Designing a nanobody against a Pseudomonas NIPSNAP family protein

A tyrosine on a beta strand, close to helices bearing both charged and nonpolar side chains, is the landmark of this site. The target is a NIPSNAP family protein from Pseudomonas, possibly a single domain of it, and the binder is a nanobody. Every structure and every effect on binding below is computed, and none has been tested by experiment.

Target sequence: MITCHVKYIVDPFQLPAFEAYSRQWIGLVTRMGGQHHGYFLPAEGANNIAYCLFSFPSLAAYEQYRRQAETDPECIAAVATATEQRFILSYERSFLKPLLG

Starting nanobody: QVQLVESGGGLVQVGGSLRLSCVVSGSFIGANEYGWYRQAPGKRREMVADIGSRGATSYAGSVKGRFTISRDNAKKTSYLQMNNVKPEDTGVYYCRLEMLLSYWGQGTQVTVSS

A model of the two together, with the target as the first chain:
Amino acid sequence: MITCHVKYIVDPFQLPAFEAYSRQWIGLVTRMGGQHHGYFLPAEGANNIAYCLFSFPSLAAYEQYRRQAETDPECIAAVATATEQRFILSYERSFLKPLLG
Amino acid sequence: QVQLVESGGGLVQVGGSLRLSCVVSGSFIGANEYGWYRQAPGKRREMVADIGSRGATSYAGSVKGRFTISRDNAKKTSYLQMNNVKPEDTGVYYCRLEMLLSYWGQGTQVTVSS
């Protein structure tokens, strides 16, 4: 089991757009075989940092998900919207070993 | 639209050097990774090198010590320096940009002659 952690720097004036994007990706990751652990949006403190976590059985499974997403019309459309509206300013992916309870 | 254009391919003699470039155009988000892949005729496309947004690199065993990947963020460009080339390095070289999705260039031909 491998967990993908993504830290986002978001445009604080476009948080509703980032929320809509996040809801799409929960479904997209799940449809492509991942277990999504959710998005964590700004609440108190920094107003421009968000996180998400999702897991796959292996890095190989994660790679297959990435290859599938490259040609998936819903993934392409979601990323095109994010790129055009610029509500994601930067991000960083890390791959972690989950330790749950 | 994100587009990748490779250049710098051509004919090179065994033991020689060649530098490939990949220029990215269009809107893109920071925090990205470049990769170089190659495909010989009748073979699958294989990874050659990649470089992360913080500069961490990795290489296929067959090119380690001979090839160097680099990036210039101001120019939105990745480079592949190919030194001491061998006949098995012949193929079409593709640039990949890993962002929210992956993007590919159309490739540049490298031919190693003896």
């Amino acid at each position: 089991m491998i967990t993908c952690h993504v830290k986002y720097i978001v445009d604080p004036f476009q948080l509703p757009a980032f929320e809509a994007y996040s809801r799409q990706w929960i479904g997209l990751v799940t449809r492509m075989g991942g277990q999504h652990h959710g998005y964590f949006l700004p609440a108190e403190g920094a107003n421009n940092i968000a996180y998400c976590l999702f897991s796959f059985p292996s890095l190989a499974a994660y790679e297959q998900y990435r290859r599938q997403a490259e040609t998936d019309p819903e993934c392409i459309a979601a990323v095109a919207t994010a790129t055009e509206q610029r509500f994601i300013l930067s991000y960083e992916r890390s791959f972690l070993k989950p330790l749950l309870g | 639209q994100v587009q990748l254009v490779e250049s710098g391919g051509g004919l090179v003699q065994v033991g020689g050097s060649l530098r490939l470039s990949c220029v990215v155009s269009g809107s893109f988000i920071g925090a990205n990774e470049y990769g170089w892949y190659r495909q010989a005729p009748g073979k699958r496309r294989e990874m050659v090198a990649d470089i992360g947004s913080r500069g961490a690199t990795s290489y296929a065993g067959s090119v380690k010590g001979r090839f160097t990947i680099s990036r210039d963020n101001a120019k939105k460009t990745s480079y592949l320096q190919m030194n001491n080339v061998k006949p098995e390095d012949t193929g079409v070289y593709y640039c990949r940009l890993e962002m929210l999705l992956s993007y590919w260039g159309q490739g540049t031909q490298v031919t190693v002659s003896s």

Numbering runs sequentially along each chain and follows no antibody scheme. The tyrosine is the target's Y91. Swaps are always in the nanobody, and each design is compared with the parent, the best design up to that point.

1. G30A in CDR1 and S102D in CDR3 are made on the starting nanobody, which has no reliable modeled pose and so no contacts to assign. The pair is predicted to be strongly beneficial, and this design becomes the parent. D102 forms salt bridges with the target's R66 and R67, despite the like charge of nearby E70, while A30 makes no consistent contact. An acid facing neighboring arginines is a plausible anchor, though the two swaps are not tested separately.

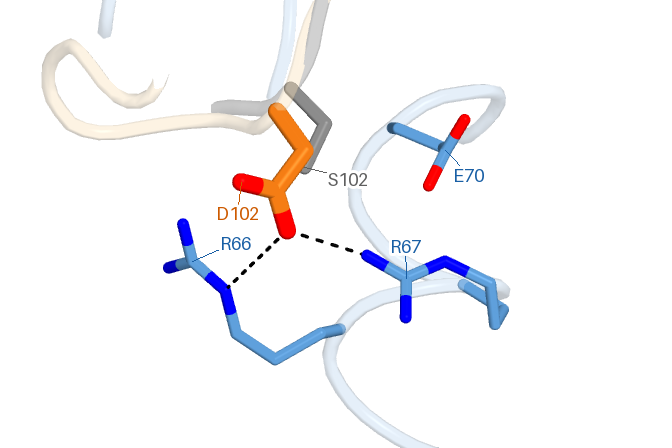
S102D with target residues R66, R67 and E70; in close-ups the old side chain is gray, the new one orange and the target's residues blue. These views use one predicted model apiece and draw its polar contacts as dashes; the text follows the consensus of the predictions, so the two can differ.

2. L101P and Y103V both alter CDR3. L101 rests against the target's helical residues A69, C75, I76 and V79, whereas Y103 only grazes V79. The design badly underperforms in silico, and no dependable pose remains. Proline probably cannot cover this nonpolar patch as leucine does, and it also constrains the backbone.

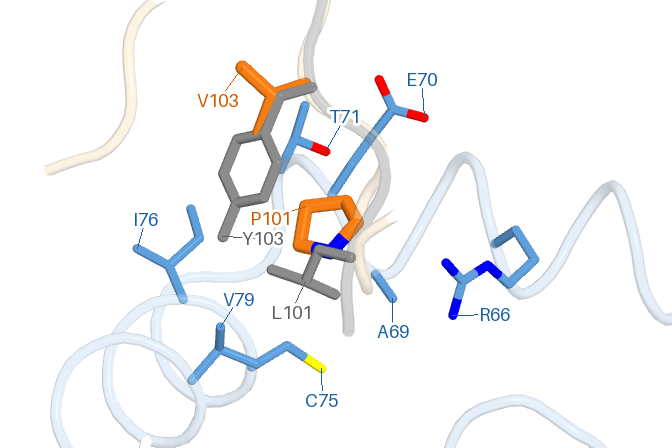
L101P and Y103V overlaid on the parent's pose, with target residues including A69, C75, I76 and V79.

3. L101H replaces the same patch-covering leucine, and D102E lengthens the acid paired with the target's R66 and R67. The predicted effect is strongly deleterious. The model cannot place the nanobody with confidence. A polar ring may suit the nonpolar patch poorly, and with that swap present, glutamate cannot be judged on its own.

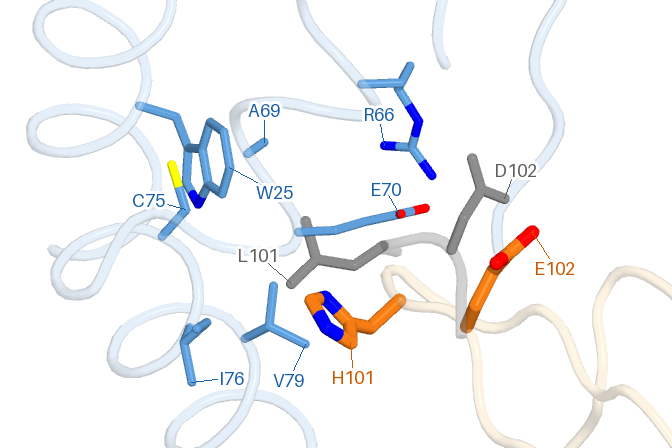
L101H and D102E with target residues including R66, A69, C75, I76 and V79.

4. E33Q changes a CDR1 residue with no consistent target contact, and D102S removes the acid facing the target's R66 and R67. This design underperforms in silico. Q33 makes no steady contact either, and S102 touches and hydrogen-bonds to E70. The nanobody's E98 also loses packing and a hydrogen bond with Y91, and L101 leaves C75. A neutral hydrogen bond seems a poor exchange for the salt bridges.

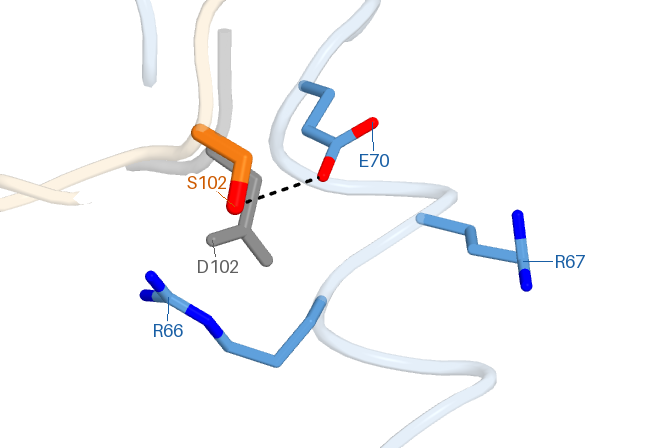
D102S with target residues R66, R67 and E70.

5. A31G in CDR1 and S58N in CDR2 change residues that have no steady contact with the target. The design outperforms the parent in silico by a wide margin and takes its place, carrying G30A and S102D along. G31 only brushes the target's Y91 and N58 makes no steady contact, but other residues gain. A30 now sits against S90 and bonds backbone to backbone with Y91, and the nanobody's N32 gains a backbone hydrogen bond to Y91, while its L100 gives up contact with that tyrosine. Glycine's flexibility may let CDR1 settle along the strand, although a contribution from N58 cannot be excluded.

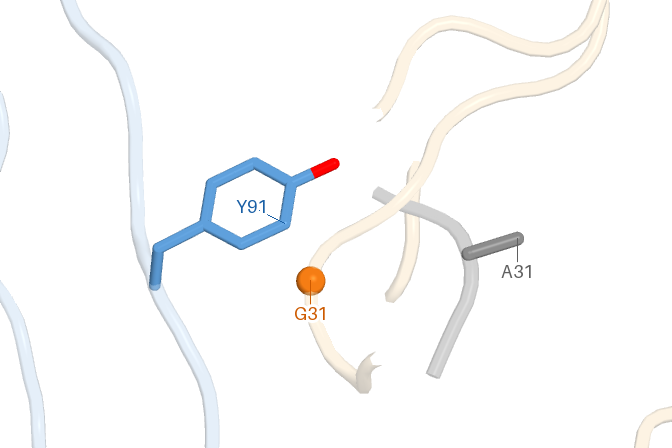
A31G beside the target's Y91, with the old binder overlaid on the new pose.

6. G31L enlarges the glycine that brushes the target's Y91. R96S removes a CDR3 arginine that pairs with E63 but lies near the like charges of R66 and R67. Together they are predicted to be highly deleterious, leaving no trustworthy pose. A less flexible CDR1, the missing salt bridge, or both could be responsible.

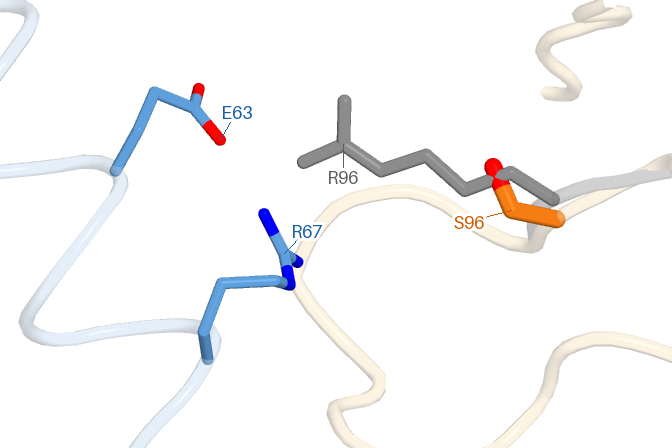
R96S overlaid on the parent's pose, with target residues E63 and R67.

7. R96E reverses the charge facing the target's E63, and L101Q puts an amide in place of the leucine on A69, C75, I76 and V79. In silico, the design falls far below the parent and finds no reliable pose. In the parent's arrangement, E96 would be expected to repel E63, and Q101 would bury polar atoms against a nonpolar surface.

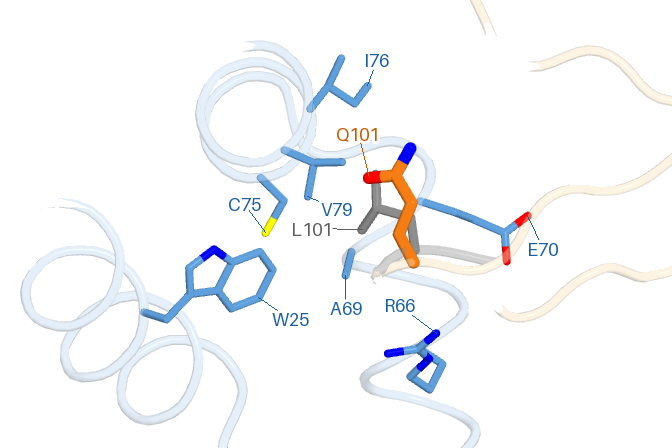
L101Q overlaid on the parent's pose, with target residues including A69, C75, I76 and V79.

8. A30H changes the alanine that lies against the target's S90 and pairs with the Y91 backbone. R54Y replaces a CDR2 arginine salt-bridged to E92. The pair is predicted to be strongly deleterious. H30 keeps alanine's contacts, but Y54 hardly reaches E92, and N32 loses its bond to Y91 as L100 moves against that residue. The lost charge pair and a disturbed CDR1 are both plausible costs.

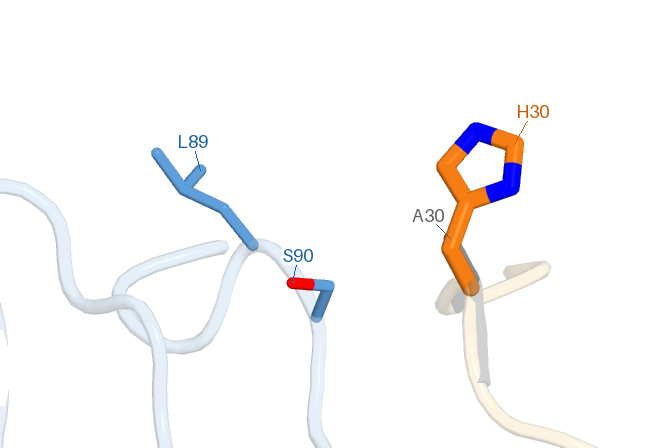
A30H with target residues L89 and S90.

9. I29F enlarges a CDR1 residue lying against the target's S90 and Y91, and G31A restores a methyl group beside Y91. The design underperforms heavily in silico. F29 contacts T83 instead, A31 meets S90, and A30 and N32 lose their hold on the strand. L100 gains contacts with Y91 and R93, evidently without compensating. This largely reverses the rearrangement in design 5, supporting a role for glycine at 31.

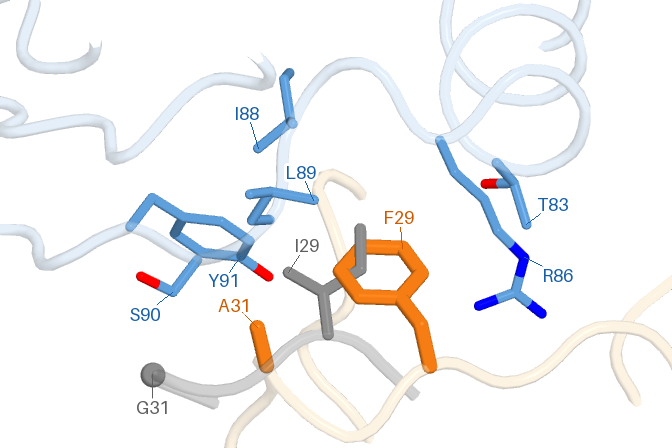
I29F and G31A with target residues including T83, S90 and Y91.

10. R54K exchanges the base paired with the target's E92, and L101I reshapes the side chain on A69, C75, I76 and V79. The combination is predicted to be neutral, so the parent is kept. K54 retains the salt bridge, while I101 keeps A69, I76 and V79, leaves C75, and reaches W25 and E70. Preserving charge at one position and nonpolar bulk at the other appears sufficient here.

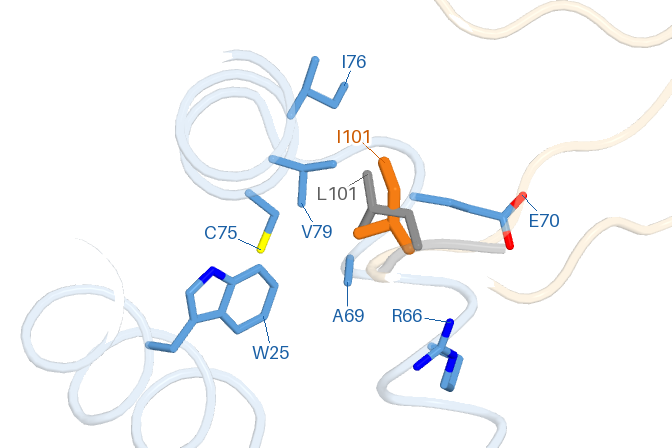
L101I with target residues including W25, A69, E70, C75, I76 and V79.

11. I29S shrinks the side chain against the target's S90 and Y91, while L101W enlarges the one on the helical patch around V79. The predicted effect is severely deleterious, and the model settles on no convincing pose. Serine offers little packing surface, and tryptophan may be too large for a space that accepts leucine or isoleucine.

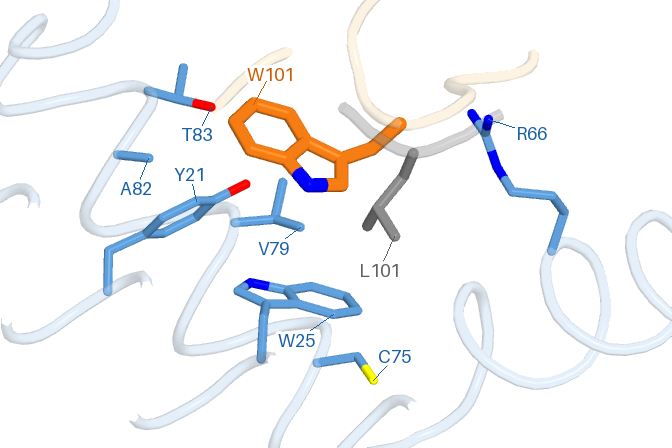
L101W with target residues including Y21, W25, C75 and V79.

12. A30S adds a hydroxyl to the residue contacting the target's S90 and Y91, and N32H replaces the asparagine hydrogen-bonded to Y91. The design underperforms in silico. S30 preserves the packing and backbone pairing, but H32 makes only glancing contact with Y91. The lost bond at 32 is the likelier cause.

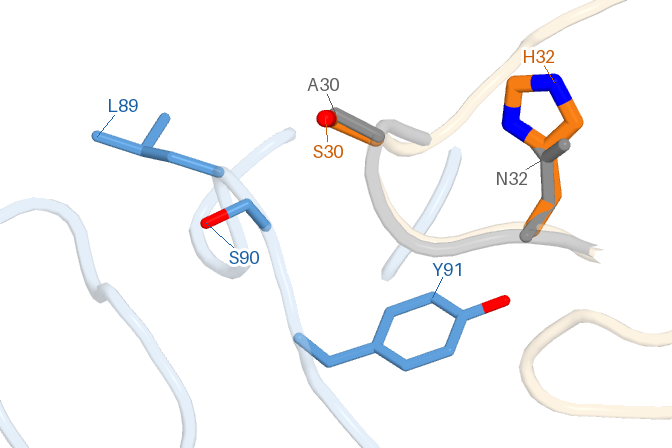
A30S and N32H with target residues L89, S90 and Y91.

13. R54K again alters the partner of the target's E92. It comes with M99L in CDR3, where methionine lies against Y91 and makes backbone hydrogen bonds to R66 and R93. The combination is predicted to be deleterious. L99 keeps only the R66 bond, K54 scarcely contacts E92, and N32 loses its bond to Y91 as L100 packs there. Since K54 holds its salt bridge in design 10, suspicion falls on the branched leucine, which may fit less well than flexible methionine.

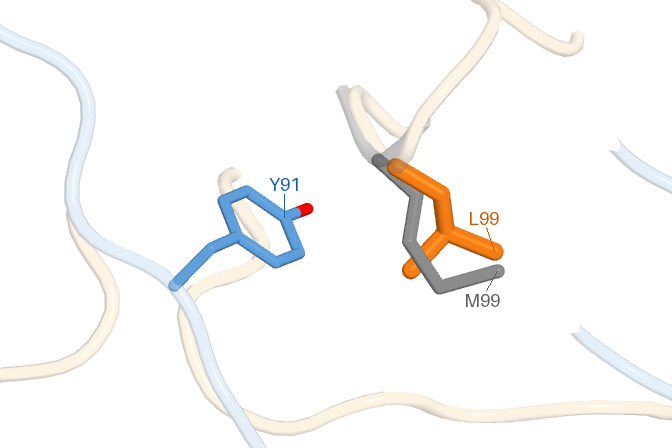
M99L with the target's Y91.

14. N32I replaces the asparagine bonded to the target's Y91. L100I alters a CDR3 leucine that contacts V79 and I88 and makes a backbone hydrogen bond to R66. This design greatly underperforms in silico. I32 only skims Y91, and I100 keeps R66 and V79 but loses I88. Although M99 and I100 gain backbone bonds to Y91, A30 leaves the strand and R96 loses its salt bridge with E63. Side chains that branch next to the backbone may distort either loop.

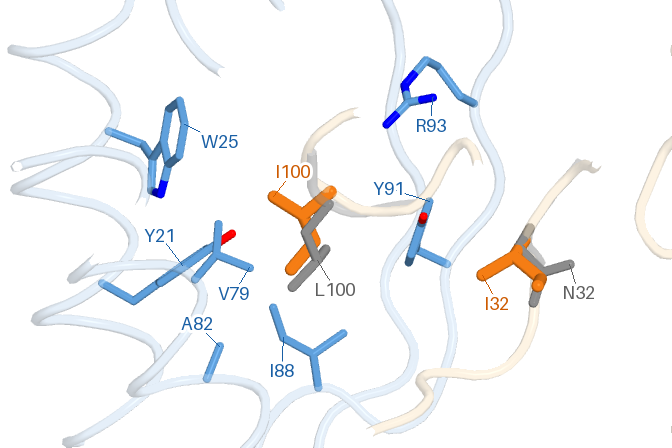
L100I and N32I with target residues including V79, I88, Y91 and R93.

15. G31Y and N32D change the glycine that brushes the target's Y91 and the asparagine bonded to it. The swaps are predicted to be strongly deleterious. Y31 lies against S90, D32 hardly touches Y91, A30 loses its backbone pairing, and the nanobody's S27 leaves T83. M99 and L100 gain strand contacts, but once again these do not seem to make up for a displaced CDR1.

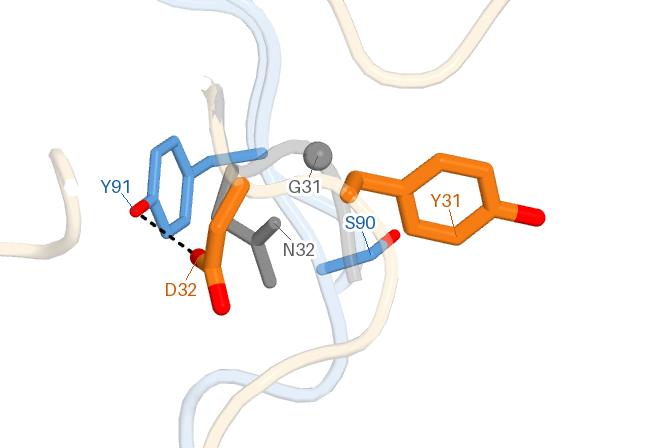
N32D and G31Y with target residues S90 and Y91.

16. G31A adds a methyl group next to the target's Y91, and D102S removes the acid that pairs with R66 and R67 while lying near E63 and E70. The design underperforms in silico by a large margin. A31 contacts S90 and bonds to Y91, and L100 gains contacts with Y91 and R93, but A30 and N32 lose theirs. S102 hydrogen-bonds to R67 and touches E70. Relief from acidic neighbors apparently cannot offset losing both the salt bridges and the parent's CDR1 arrangement.

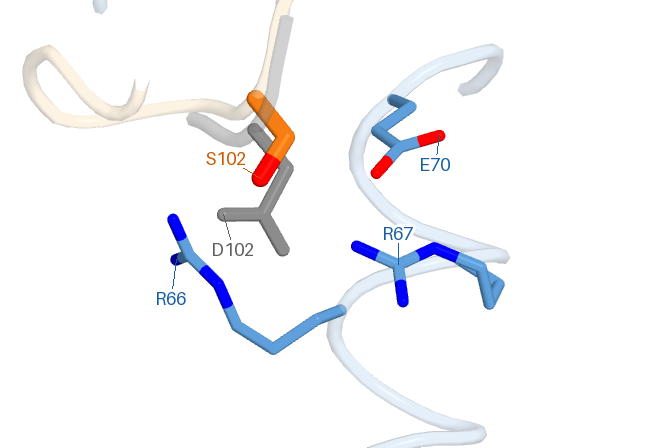
D102S with target residues R66, R67 and E70.

17. E98K reverses a CDR3 charge that forms salt bridges with the target's R66 and R93, on a residue also hydrogen-bonded to Y91. L100P replaces the leucine bonded to R66 and resting on V79 and I88. The prediction is strongly deleterious. The nanobody adopts a different pose, with K98 only grazing T83 and R86, and P100 against I88 and Y91. Repulsion between lysine and the arginines could drive the move, as could proline's backbone constraint.

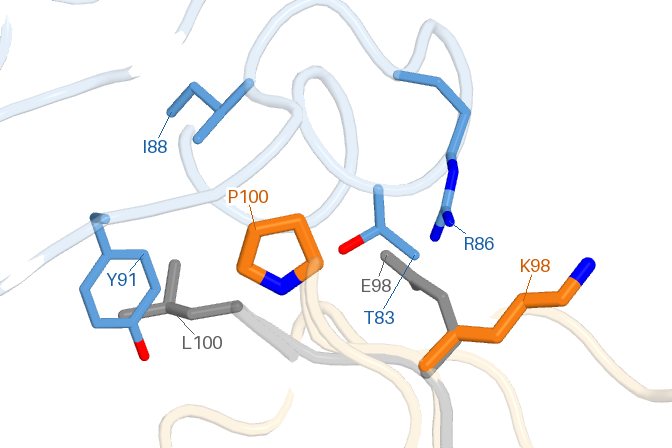
L100P and E98K with target residues T83, R86, I88 and Y91, with the old binder overlaid on the new pose.

18. A30N changes the alanine on the target's S90 and Y91, and L100V shortens the leucine spanning V79 and I88. In silico, the design underperforms badly. N30 keeps alanine's contacts, while V100 retains V79 and the R66 bond but trades I88 for W25. I29 gains T83 and I88, yet the links from N32 to Y91, R96 to E63 and M99 to R66 all disappear. Either swap may shift the loops enough to cause these scattered losses.

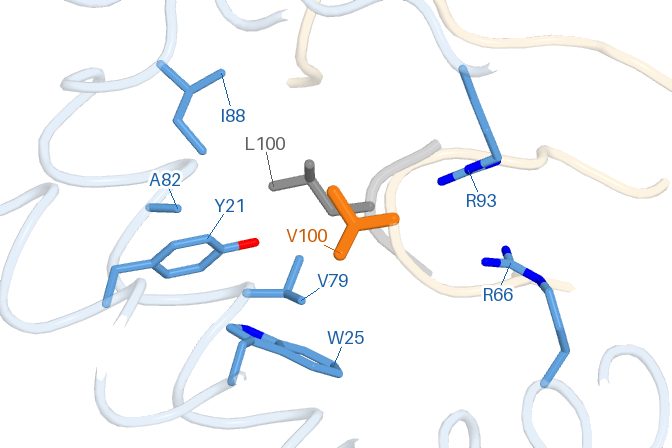
L100V with target residues including W25, R66, V79 and I88.

Design 5 is the best overall, far outperforming the start in silico and giving a confidently modeled interface. It carries G30A, A31G, S58N and S102D.

Final nanobody: QVQLVESGGGLVQVGGSLRLSCVVSGSFIAGNEYGWYRQAPGKRREMVADIGSRGATNYAGSVKGRFTISRDNAKKTSYLQMNNVKPEDTGVYYCRLEMLLDYWGQGTQVTVSS

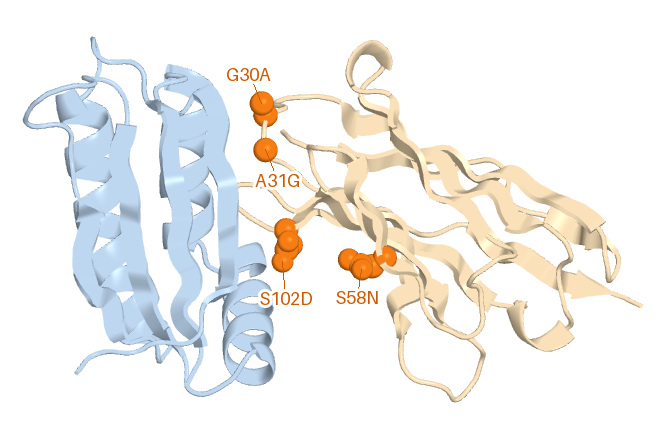
The whole final complex, with the target pale blue, the binder pale orange and side chains that differ from the start shown as orange spheres.

Along the target's strand, the predictions favor a CDR1 that lies against S90 and Y91, with isoleucine at 29, alanine at 30, flexible glycine at 31 and asparagine at 32. Position 30 keeps its backbone pairing with other side chains, but no design that replaces this alanine improves. Because the swaps come in pairs, such preferences remain inferences.

For the target's charged residues, the predictions favor complementary partners: E98 for R66 and R93, D102 for R66 and R67, R96 for E63, and arginine or possibly lysine at 54 for E92. In the middle of CDR3, they favor methionine at 99 against Y91, leucine at 100 across V79 and I88, and leucine or isoleucine at 101 on the patch around A69, I76 and V79. They argue against removing or reversing those charges, placing proline at 100 or 101, putting polar or oversized side chains at 101, and adding any of the tested side chains at 31.